Side-chain replacements in an antibody Fv against head decoration protein

An aspartate in a loop near the N-terminus of head decoration protein, the target, is surrounded by two heavy-chain loops of the starting antibody Fv. All structures and effects on binding described here come from computation, and none has been measured.

Target sequence: MPVIATDHQRLSNWLKYEYDPASGVTREVKPKTWLDPAVKETGSVLDADGKLVTKATAANAAYILIDCEHRAAADQFTQVLLLASGFAKIADEGVIFADDVEAADKTAAFEELAKKNIFAVHQV

Starting Fv: VH: EVQLVESGGGLVQPGGSLRLSCAASGFTIKNTGMNWVRQAPGKGLEWVGQITRKSNGGTTHYAESVKGRFTISRDDSKNSLYLQMNSLKTEDTAVYYCARINSYYGMGDYWGQGTTVTVSS VL: DIVMTQTPLSLSVTPGQPASISCKSSQSVVDSKGWTEFNWVLQKPGQSPQRLIYEASLRDSGVPDRFSGSGSGTDFTLKISRVEAEDVGVYYCMQLLSAITFGQGTKLEIK

Predicted starting complex, target first:
């Protein structure tokens, strides 16, 4: 395993099950400009406006970031990939919220995601 | 509110040992990478080492200047980070910070207040 | 280890005037996804370090817009458009691509 000073999140750390991922039925694509430019880590829980969920916006959780495009690359990819619906299972301690989010706020966010059949599970 | 509180610093003789503690609140320590950074009197910042998040294997990495003498560990049940320092040298004299350090928004950087280690005869 | 070299190491600035700090890395600090693993931090007198700029150019929450970061690859610059008394302290560049390393620090003083 390579040494990584920034201990980046990996997809498998938070996405534990996704129904038929090759079909893309659980995923959405949005323009890169929709995503808050400060957000780059997979597993970031987002509201409908592409902003990281905060304490104030916990009840507005809508998506989880799967992947964003490289900022500095000559690459023409200008889109982001989102987990938008189920059936999917996510690690309750593996997803990323703003620092002001507390346990009750996480519960509210997971209840919102469950309405889309995205279910939080406890994993080690 | 995120807080990091270091403790365990003090005066120790060369060749001695000391264990620093860092109590975390406001986040679950096993879900983020954690670092120790030190600052010798009148000097700049020097990274000591890290422990990676549990989901990335909880691996430890050290600066060459401390490798083999220092050990980083985490106690998930106490939400705490530790630095075991053995075979201490006078050049280990510094303020020691525990820190959550990253290059992205959301889980921002937090540094504790620091705890002072003095290694002298 | 990736060596981070700051210039200048000391800077004395008249209030209201601009300031510029350079940092060069011994190798690229851009990761495999094209993200720049480079931050600027400020240590005010008697305080712990605090992040100012992440990913070379993005201001942290609460950082005034008179601070700007730029650069890519190996060459980075922090600019303060109008220095204020509260800006005094030591500025460090740092890389996070591998084992974290810091620049030597630039002490900013008001003259």
């Amino acid at each position: 395993m390579p040494v990584i000073a920034t201990d980046h999140q990996r997809l498998s750390n938070w996405l534990k099950y996704e129904y038929d991922p090759a079909s893309g039925v659980t995923r959405e694509v949005k323009p890169k400009t929709w995503l808050d430019p400060a957000v780059k880590e997979t597993g970031s829980v987002l509201d409908a406006d592409g902003k990281l969920v905060t304490k104030a916006t916990a009840a507005n959780a809508a998506y989880i970031l799967i992947d964003c495009e490289h900022r500095a690359a000559a690459d023409q990819f200008t889109q982001v990939l989102l987990l938008a619906s189920g059936f999917a299972k996510i690690a309750d301690e593996g997803v990323i919220f703003a620092d002001d989010v507390e346990a009750a706020d996480k519960t509210a966010a997971f209840e919102e995601l469950a309405k889309k059949n995205i279910f939080a599970v406890h994993q080690v | 509110e995120v807080q990091l509180v270091e403790s365990g610093g003090g005066l120790v003789q060369p060749g001695g040992s000391l264990r620093l503690s860092c109590a975390a609140s406001g986040f679950t320590i096993k879900n983020t990478g954690m670092n120790w950074v030190r600052q010798a009197p009148g000097k700049g910042l020097e990274w000591v080492g890290q422990i990676t998040r549990k989901s990335n294997g909880g691996t430890t990495h050290y600066a060459e200047s401390v490798k083999g003498r220092f050990t980083i560990s985490r106690d998930d049940s106490k939400n705490s980070l530790y630095l075991q320092m053995n075979s201490l040298k006078t050049e280990d004299t510094a303020v020691y910070y525990c820190a959550r350090i990253n290059s992205y928004y959301g889980m921002g950087d937090y540094w504790g207040q620091g705890t002072t280690v003095t290694v002298s005869s | 280890d990736i060596v981070m070299t700051q210039t200048p190491l000391s800077l004395s600035v008249t209030p209201g005037q601009p300031a510029s700090i350079s940092c060069k890395s011994s190798q690229s600090v851009v990761d495999s996804k094209g993200w720049t693993e480079f931050n600027w931090v400020l240590q005010k007198p008697g305080q712990s370090p605090q992040r100012l700029i992440y990913e070379a150019s993005l201001r942290d929450s609460g950082v005034p817009d008179r601070f700007s970061g730029s650069g890519s690859g190996t060459d980075f610059t922090l600019k303060i458009s109008r220095v204020e008394a509260e800006d005094v302290g030591v500025y460090y560049c740092m890389q996070l691509l591998s084992a974290i390393t810091f620049g030597q620090g630039t002490k900013l003083e008001i003259k």

Numbering is sequential along each chain. Each variant is built on and compared with the baseline, the best design so far, which is initially the starting Fv.

Heavy-chain G33→Q + heavy-chain R53→L + light-chain E55→D gives a large predicted loss. In the baseline, heavy-chain R53 forms a salt bridge with that aspartate, target D7, and the heavy-chain G33 backbone hydrogen-bonds to it. Leucine cannot pair with the charge and glutamine may crowd the site, but the variant has no reliable pose to confirm either.

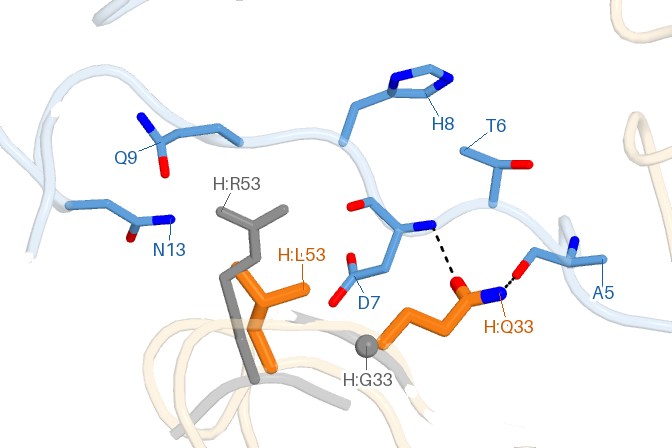
Heavy-chain R53→L and G33→Q near target D7 and Q9, with old side chains gray, new ones orange and target residues blue. Only one of the repeated predictions is pictured each time, with dashes for its possible hydrogen bonds; only those that persist from model to model count as bonds in the text.

Heavy-chain Q50→M + R53→Y + S103→R also produces a large predicted loss. The original residues hydrogen-bond, respectively, to the target backbone at I4 and A5, to target D7 and Q9, and to target K40. The new placement is uncertain, though methionine lacks glutamine's amide and arginine could repel the lysine.

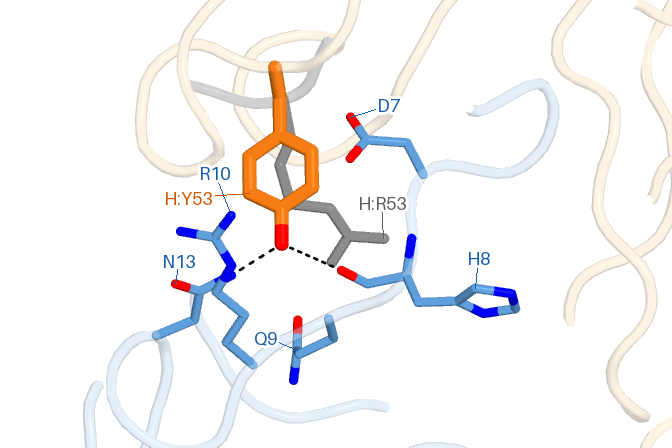
Heavy-chain R53→Y beside target D7, H8 and Q9.

A large predicted loss follows heavy-chain N56→R + heavy-chain Y104→A + light-chain L96→I. The asparagine hydrogen-bonds to target D7 and the H8 backbone, while the tyrosine rests against target K40 and E41. No dependable complex emerges; arginine may be too long for the first role and alanine too small for the second.

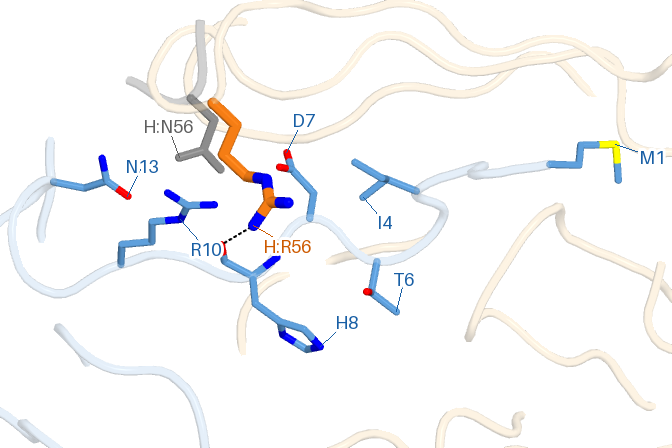
Heavy-chain N56→R among target D7, H8, R10 and N13.

With heavy-chain Q50→L + heavy-chain T52→K + light-chain K33→L, the predicted loss is large. The leucines can supply neither the hydrogen bonds to the target backbone nor the light-chain salt bridge to target D67. A lysine beside target D7 looks complementary, yet the combination cannot be placed with confidence.

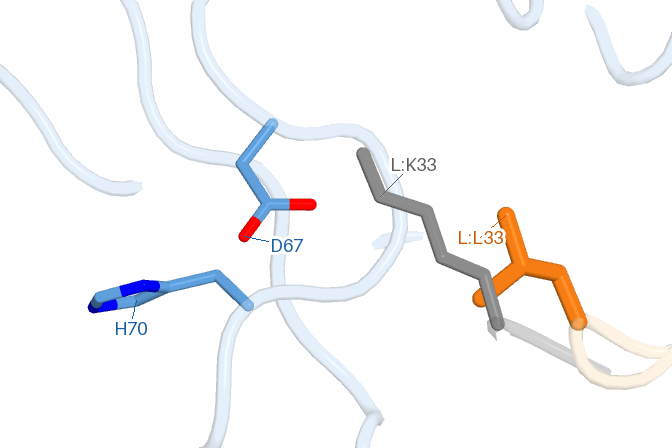
Light-chain K33→L near target D67 and H70.

Heavy-chain N56→W + heavy-chain Y110→R + light-chain K33→T incurs a large predicted loss. It replaces polar partners of three target aspartates, D7, D99 and D67, respectively. The binding mode is unresolved, so the costs cannot be separated.

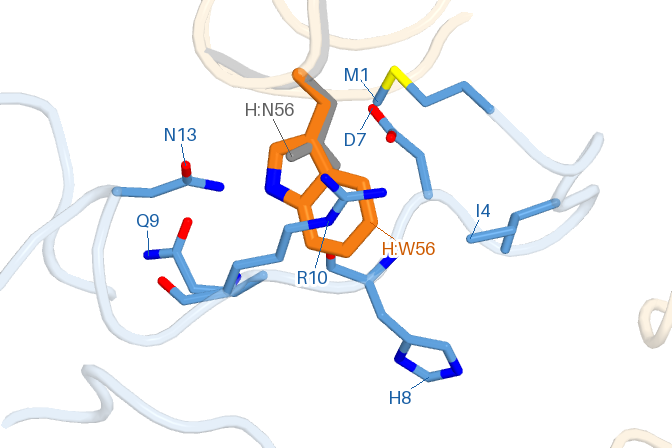
Heavy-chain N56→W, laid onto the baseline pose, near target D7, H8 and R10.

Heavy-chain T52→I + S55→G + S103→G gives a large predicted gain and becomes the baseline. Isoleucine lies against target D7 as threonine did, while the glycines give up hydrogen bonds to target N13 and K40. Elsewhere, heavy-chain N31 gains a hydrogen bond to target E93 and heavy-chain Y105 meets target V39, but light-chain K33 loses its salt bridge. These exchanges do not readily explain the gain. Glycine may let the loops settle more comfortably, although no replacement is tested alone.

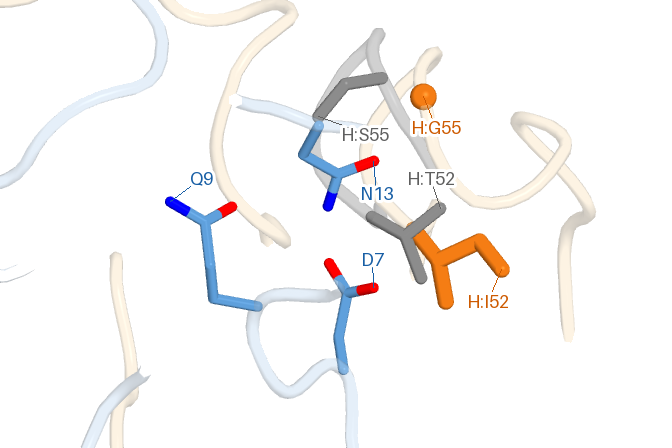
Heavy-chain S55→G and T52→I with target D7, Q9 and N13.

For heavy-chain R53→E + heavy-chain N56→D + light-chain A99→V, a large loss is predicted. Two hydrogen-bonding partners of target D7 become carboxylates, and the baseline asparagine also engages target R10 and N13. Repulsion from the aspartate is plausible, though there is no trustworthy structure to inspect.

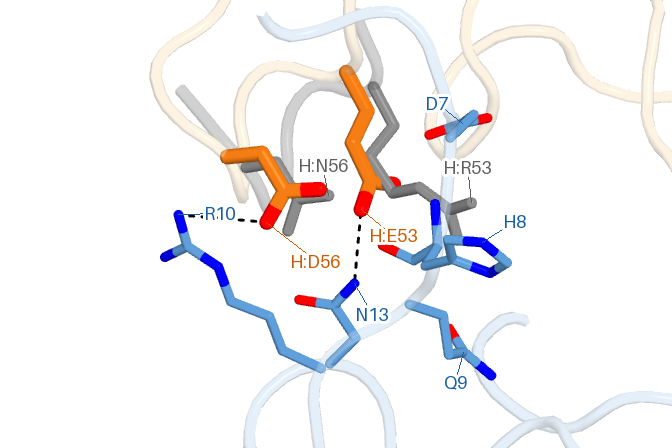
Heavy-chain N56→D and R53→E around target D7, Q9 and R10.

Heavy-chain G33→V + light-chain Y54→L + light-chain L58→Y leads to a large predicted loss. Valine adds a branched side chain where the backbone approaches target D7, and both light-chain positions border target A38. Crowding is possible, but the geometry remains undetermined.

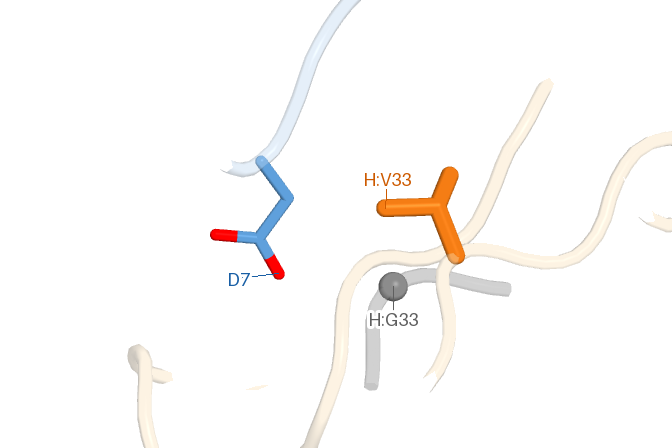
Heavy-chain G33→V next to target D7.

Heavy-chain I52→V + G55→T + G106→A results in a large predicted loss. Locally the contacts look reasonable: valine still touches target D7, threonine hydrogen-bonds to target N13, and alanine meets target L52. However, heavy-chain Y105 loses its packing against target V39 and L52, and heavy-chain N31 loses a hydrogen bond to target E93. The new contacts may come at the expense of better ones.

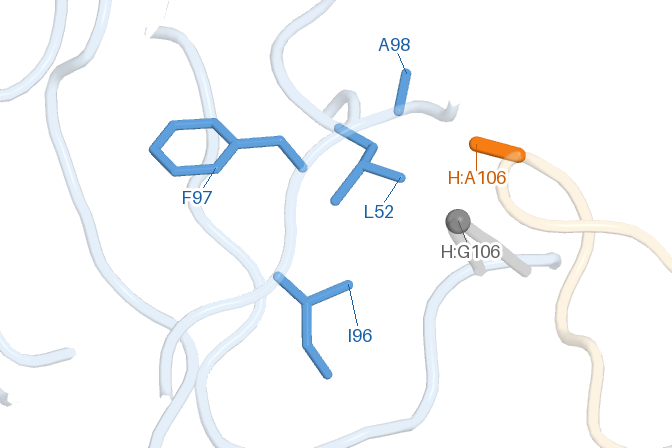
Heavy-chain G106→A facing target L52, I96, F97 and A98.

The combination heavy-chain N56→W + light-chain E37→D + light-chain A99→W shows a large predicted loss. Tryptophan is unlikely to reproduce the asparagine's compact hydrogen-bond network, and aspartate may fall short of target H8, which the longer glutamate reaches. Without a credible pose, both explanations are conjecture.

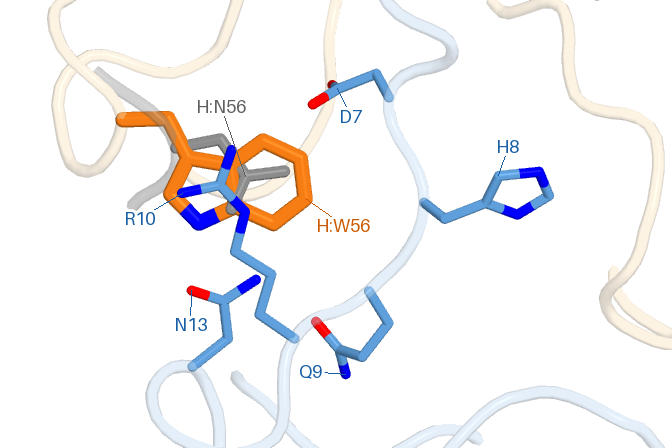
Heavy-chain N56→W, superimposed on the baseline pose, beside target D7, R10 and N13.

Heavy-chain I52→T + G55→T + Y104→S likewise yields a large predicted loss. Serine only grazes target E41, against which the aromatic ring was packed, and heavy-chain Y105 again loses its hold on target V39 and L52. Restored hydrogen bonds to target N13 and D99 apparently do not compensate.

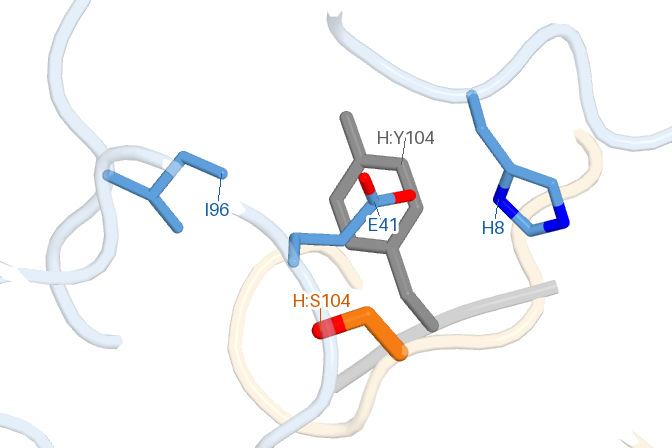
Heavy-chain Y104→S with target H8, E41 and I96.

Heavy-chain I52→L + heavy-chain R53→N + light-chain I100→L carries a large predicted loss. Both heavy-chain positions contact target D7 in the baseline, whereas the light-chain position has no persistent contact. Removing the arginine's charge and reach is a likely cause, but the variant settles into no clear orientation.

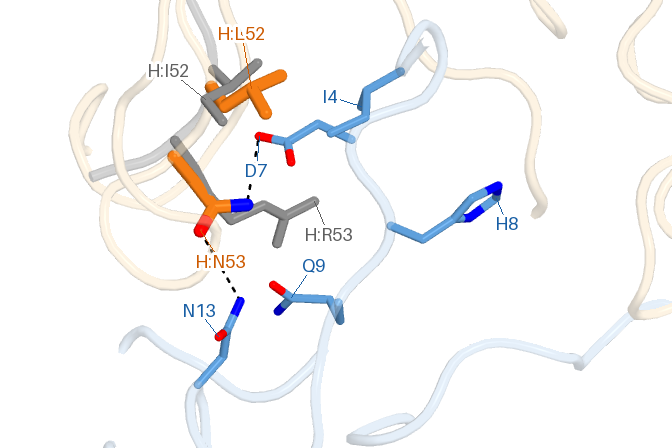
Heavy-chain R53→N and I52→L near target I4, D7 and Q9.

Heavy-chain G106→P + heavy-chain D109→K + light-chain L97→G yields a predicted gain, and all three replacements enter the baseline. Proline packs against the hydrophobic target residues L52 and I96, which glycine only brushed. Lysine forms a salt bridge with target D99, where the aspartate had no stable partner. The light-chain position stays peripheral, while heavy-chain N102 acquires contacts with target A5 and T6. Nonpolar packing and charge pairing may both contribute, outweighing lost contacts with target V39, E41 and E93.

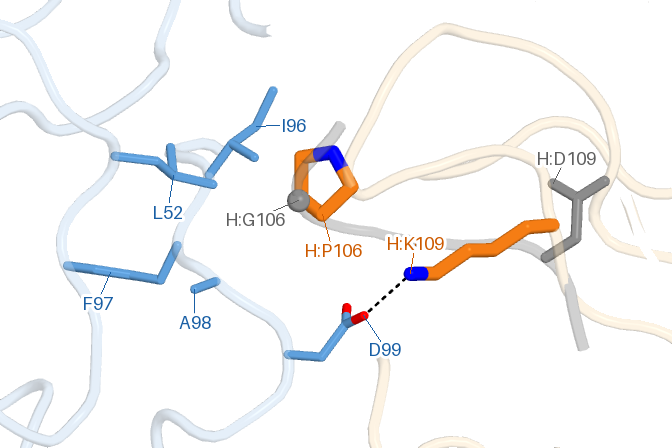
Heavy-chain G106→P and D109→K with target L52, I96 and D99.

A large predicted loss accompanies heavy-chain G55→S + light-chain W35→I + light-chain Y54→M. The tryptophan spans target H8 and K40, whereas isoleucine scarcely reaches the histidine. Methionine touches target A38 but lacks the tyrosine's hydrogen bond to its backbone. Serine adds hydrogen bonds to target R10 and N13, seemingly too little to offset these changes.

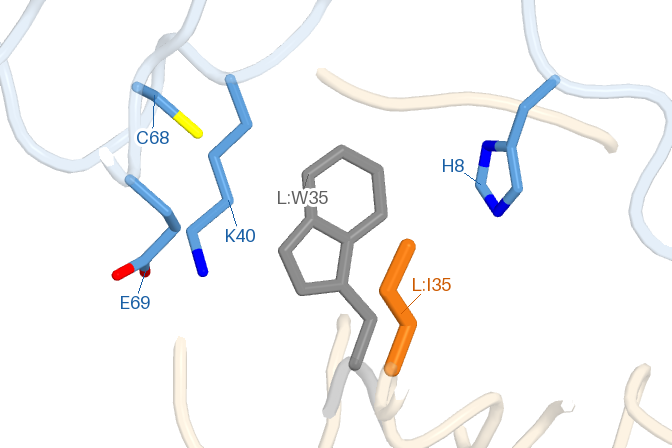
Light-chain W35→I among target H8, K40, C68 and E69.

Heavy-chain Y104→E + light-chain W35→F + light-chain L96→P brings a large predicted loss. Glutamate puts a negative charge close to target E41, replacing a ring that covered target H8, K40 and E41. Phenylalanine keeps target K40 and trades H8 for C68, while proline makes no lasting contact. The pose shifts, and heavy-chain Q50 and N102 lose their hydrogen bonds to the target A5 backbone. Charge repulsion probably plays a part.

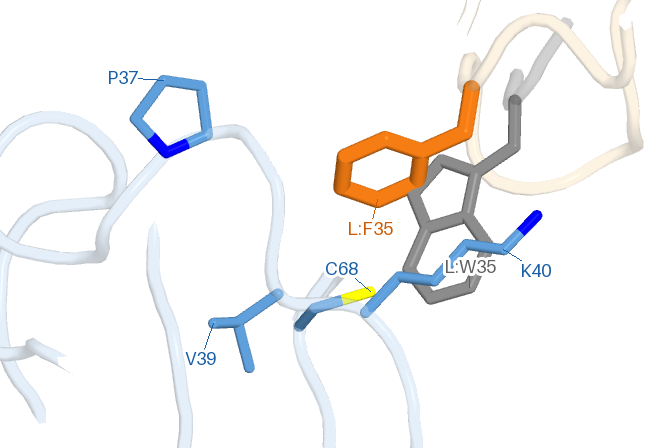
Light-chain W35→F near target K40 and C68, with the baseline Fv laid onto the variant's pose.

For heavy-chain T28→N + G33→N + Y105→F, the predicted loss is large. The first replacement preserves a hydrogen bond to target E93, and the third preserves packing against target A38 and L52. Heavy-chain N33, however, lacks the glycine's backbone hydrogen bond to target D7, and heavy-chain R53 loses its packing and backbone-mediated bonds there too. This suggests that a side chain at heavy-chain position 33 disturbs the site, consistent with the glutamine and valine variants.

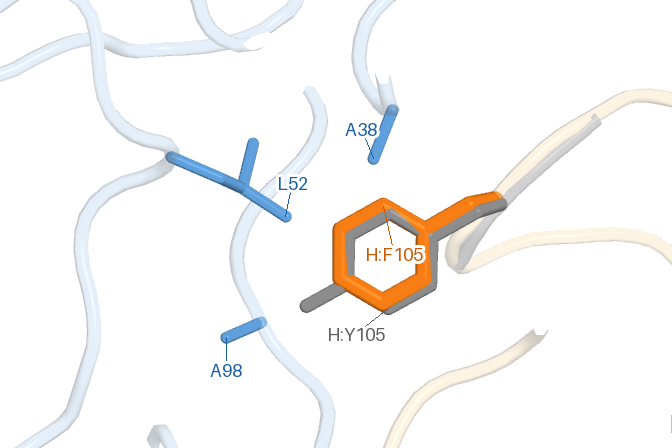
Heavy-chain Y105→F beside target A38, L52 and A98.

The best design overall carries heavy-chain T52→I + S55→G + S103→G + G106→P + D109→K together with light-chain L97→G. It shows a large predicted gain over the starting Fv, and its interface is modelled with confidence.

Final Fv: VH: EVQLVESGGGLVQPGGSLRLSCAASGFTIKNTGMNWVRQAPGKGLEWVGQIIRKGNGGTTHYAESVKGRFTISRDDSKNSLYLQMNSLKTEDTAVYYCARINGYYPMGKYWGQGTTVTVSS VL: DIVMTQTPLSLSVTPGQPASISCKSSQSVVDSKGWTEFNWVLQKPGQSPQRLIYEASLRDSGVPDRFSGSGSGTDFTLKISRVEAEDVGVYYCMQLGSAITFGQGTKLEIK

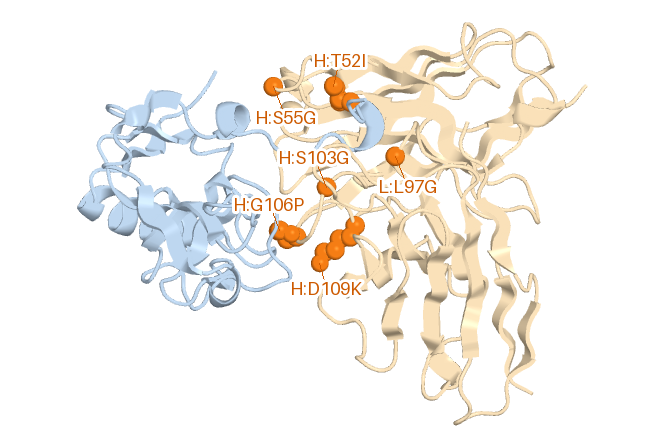
The final complex, with the target pale blue, the Fv pale orange and side chains that differ from the start as orange spheres.

The predictions favor a binder that closely surrounds target D7, using glycine at heavy-chain 33, arginine at heavy-chain 53 and a compact amide at heavy-chain 56, with heavy-chain I52 alongside. Polar residues secure the neighbouring stretch: heavy-chain Q50 and N102 hydrogen-bond to the target backbone, and light-chain E37 to target H8. Large aromatics at heavy-chain 104 and light-chain 35 cover target H8, K40 and E41. Heavy-chain Y105, P106 and M107 offer nonpolar surface to target L52 and I96, while heavy-chain K109 and light-chain E55 complement the charges of target D99 and K40. Glycines at heavy-chain 55 and 103 belong to the favored combination despite the hydrogen bonds they forgo.

The predictions disfavor added bulk at heavy-chain 33 or 56, removal of heavy-chain R53, acidic side chains beside target D7 or E41, and smaller residues in place of heavy-chain Y104 or light-chain W35. Because every variant combines several replacements, these preferences are inferences, firmest where different variants agree.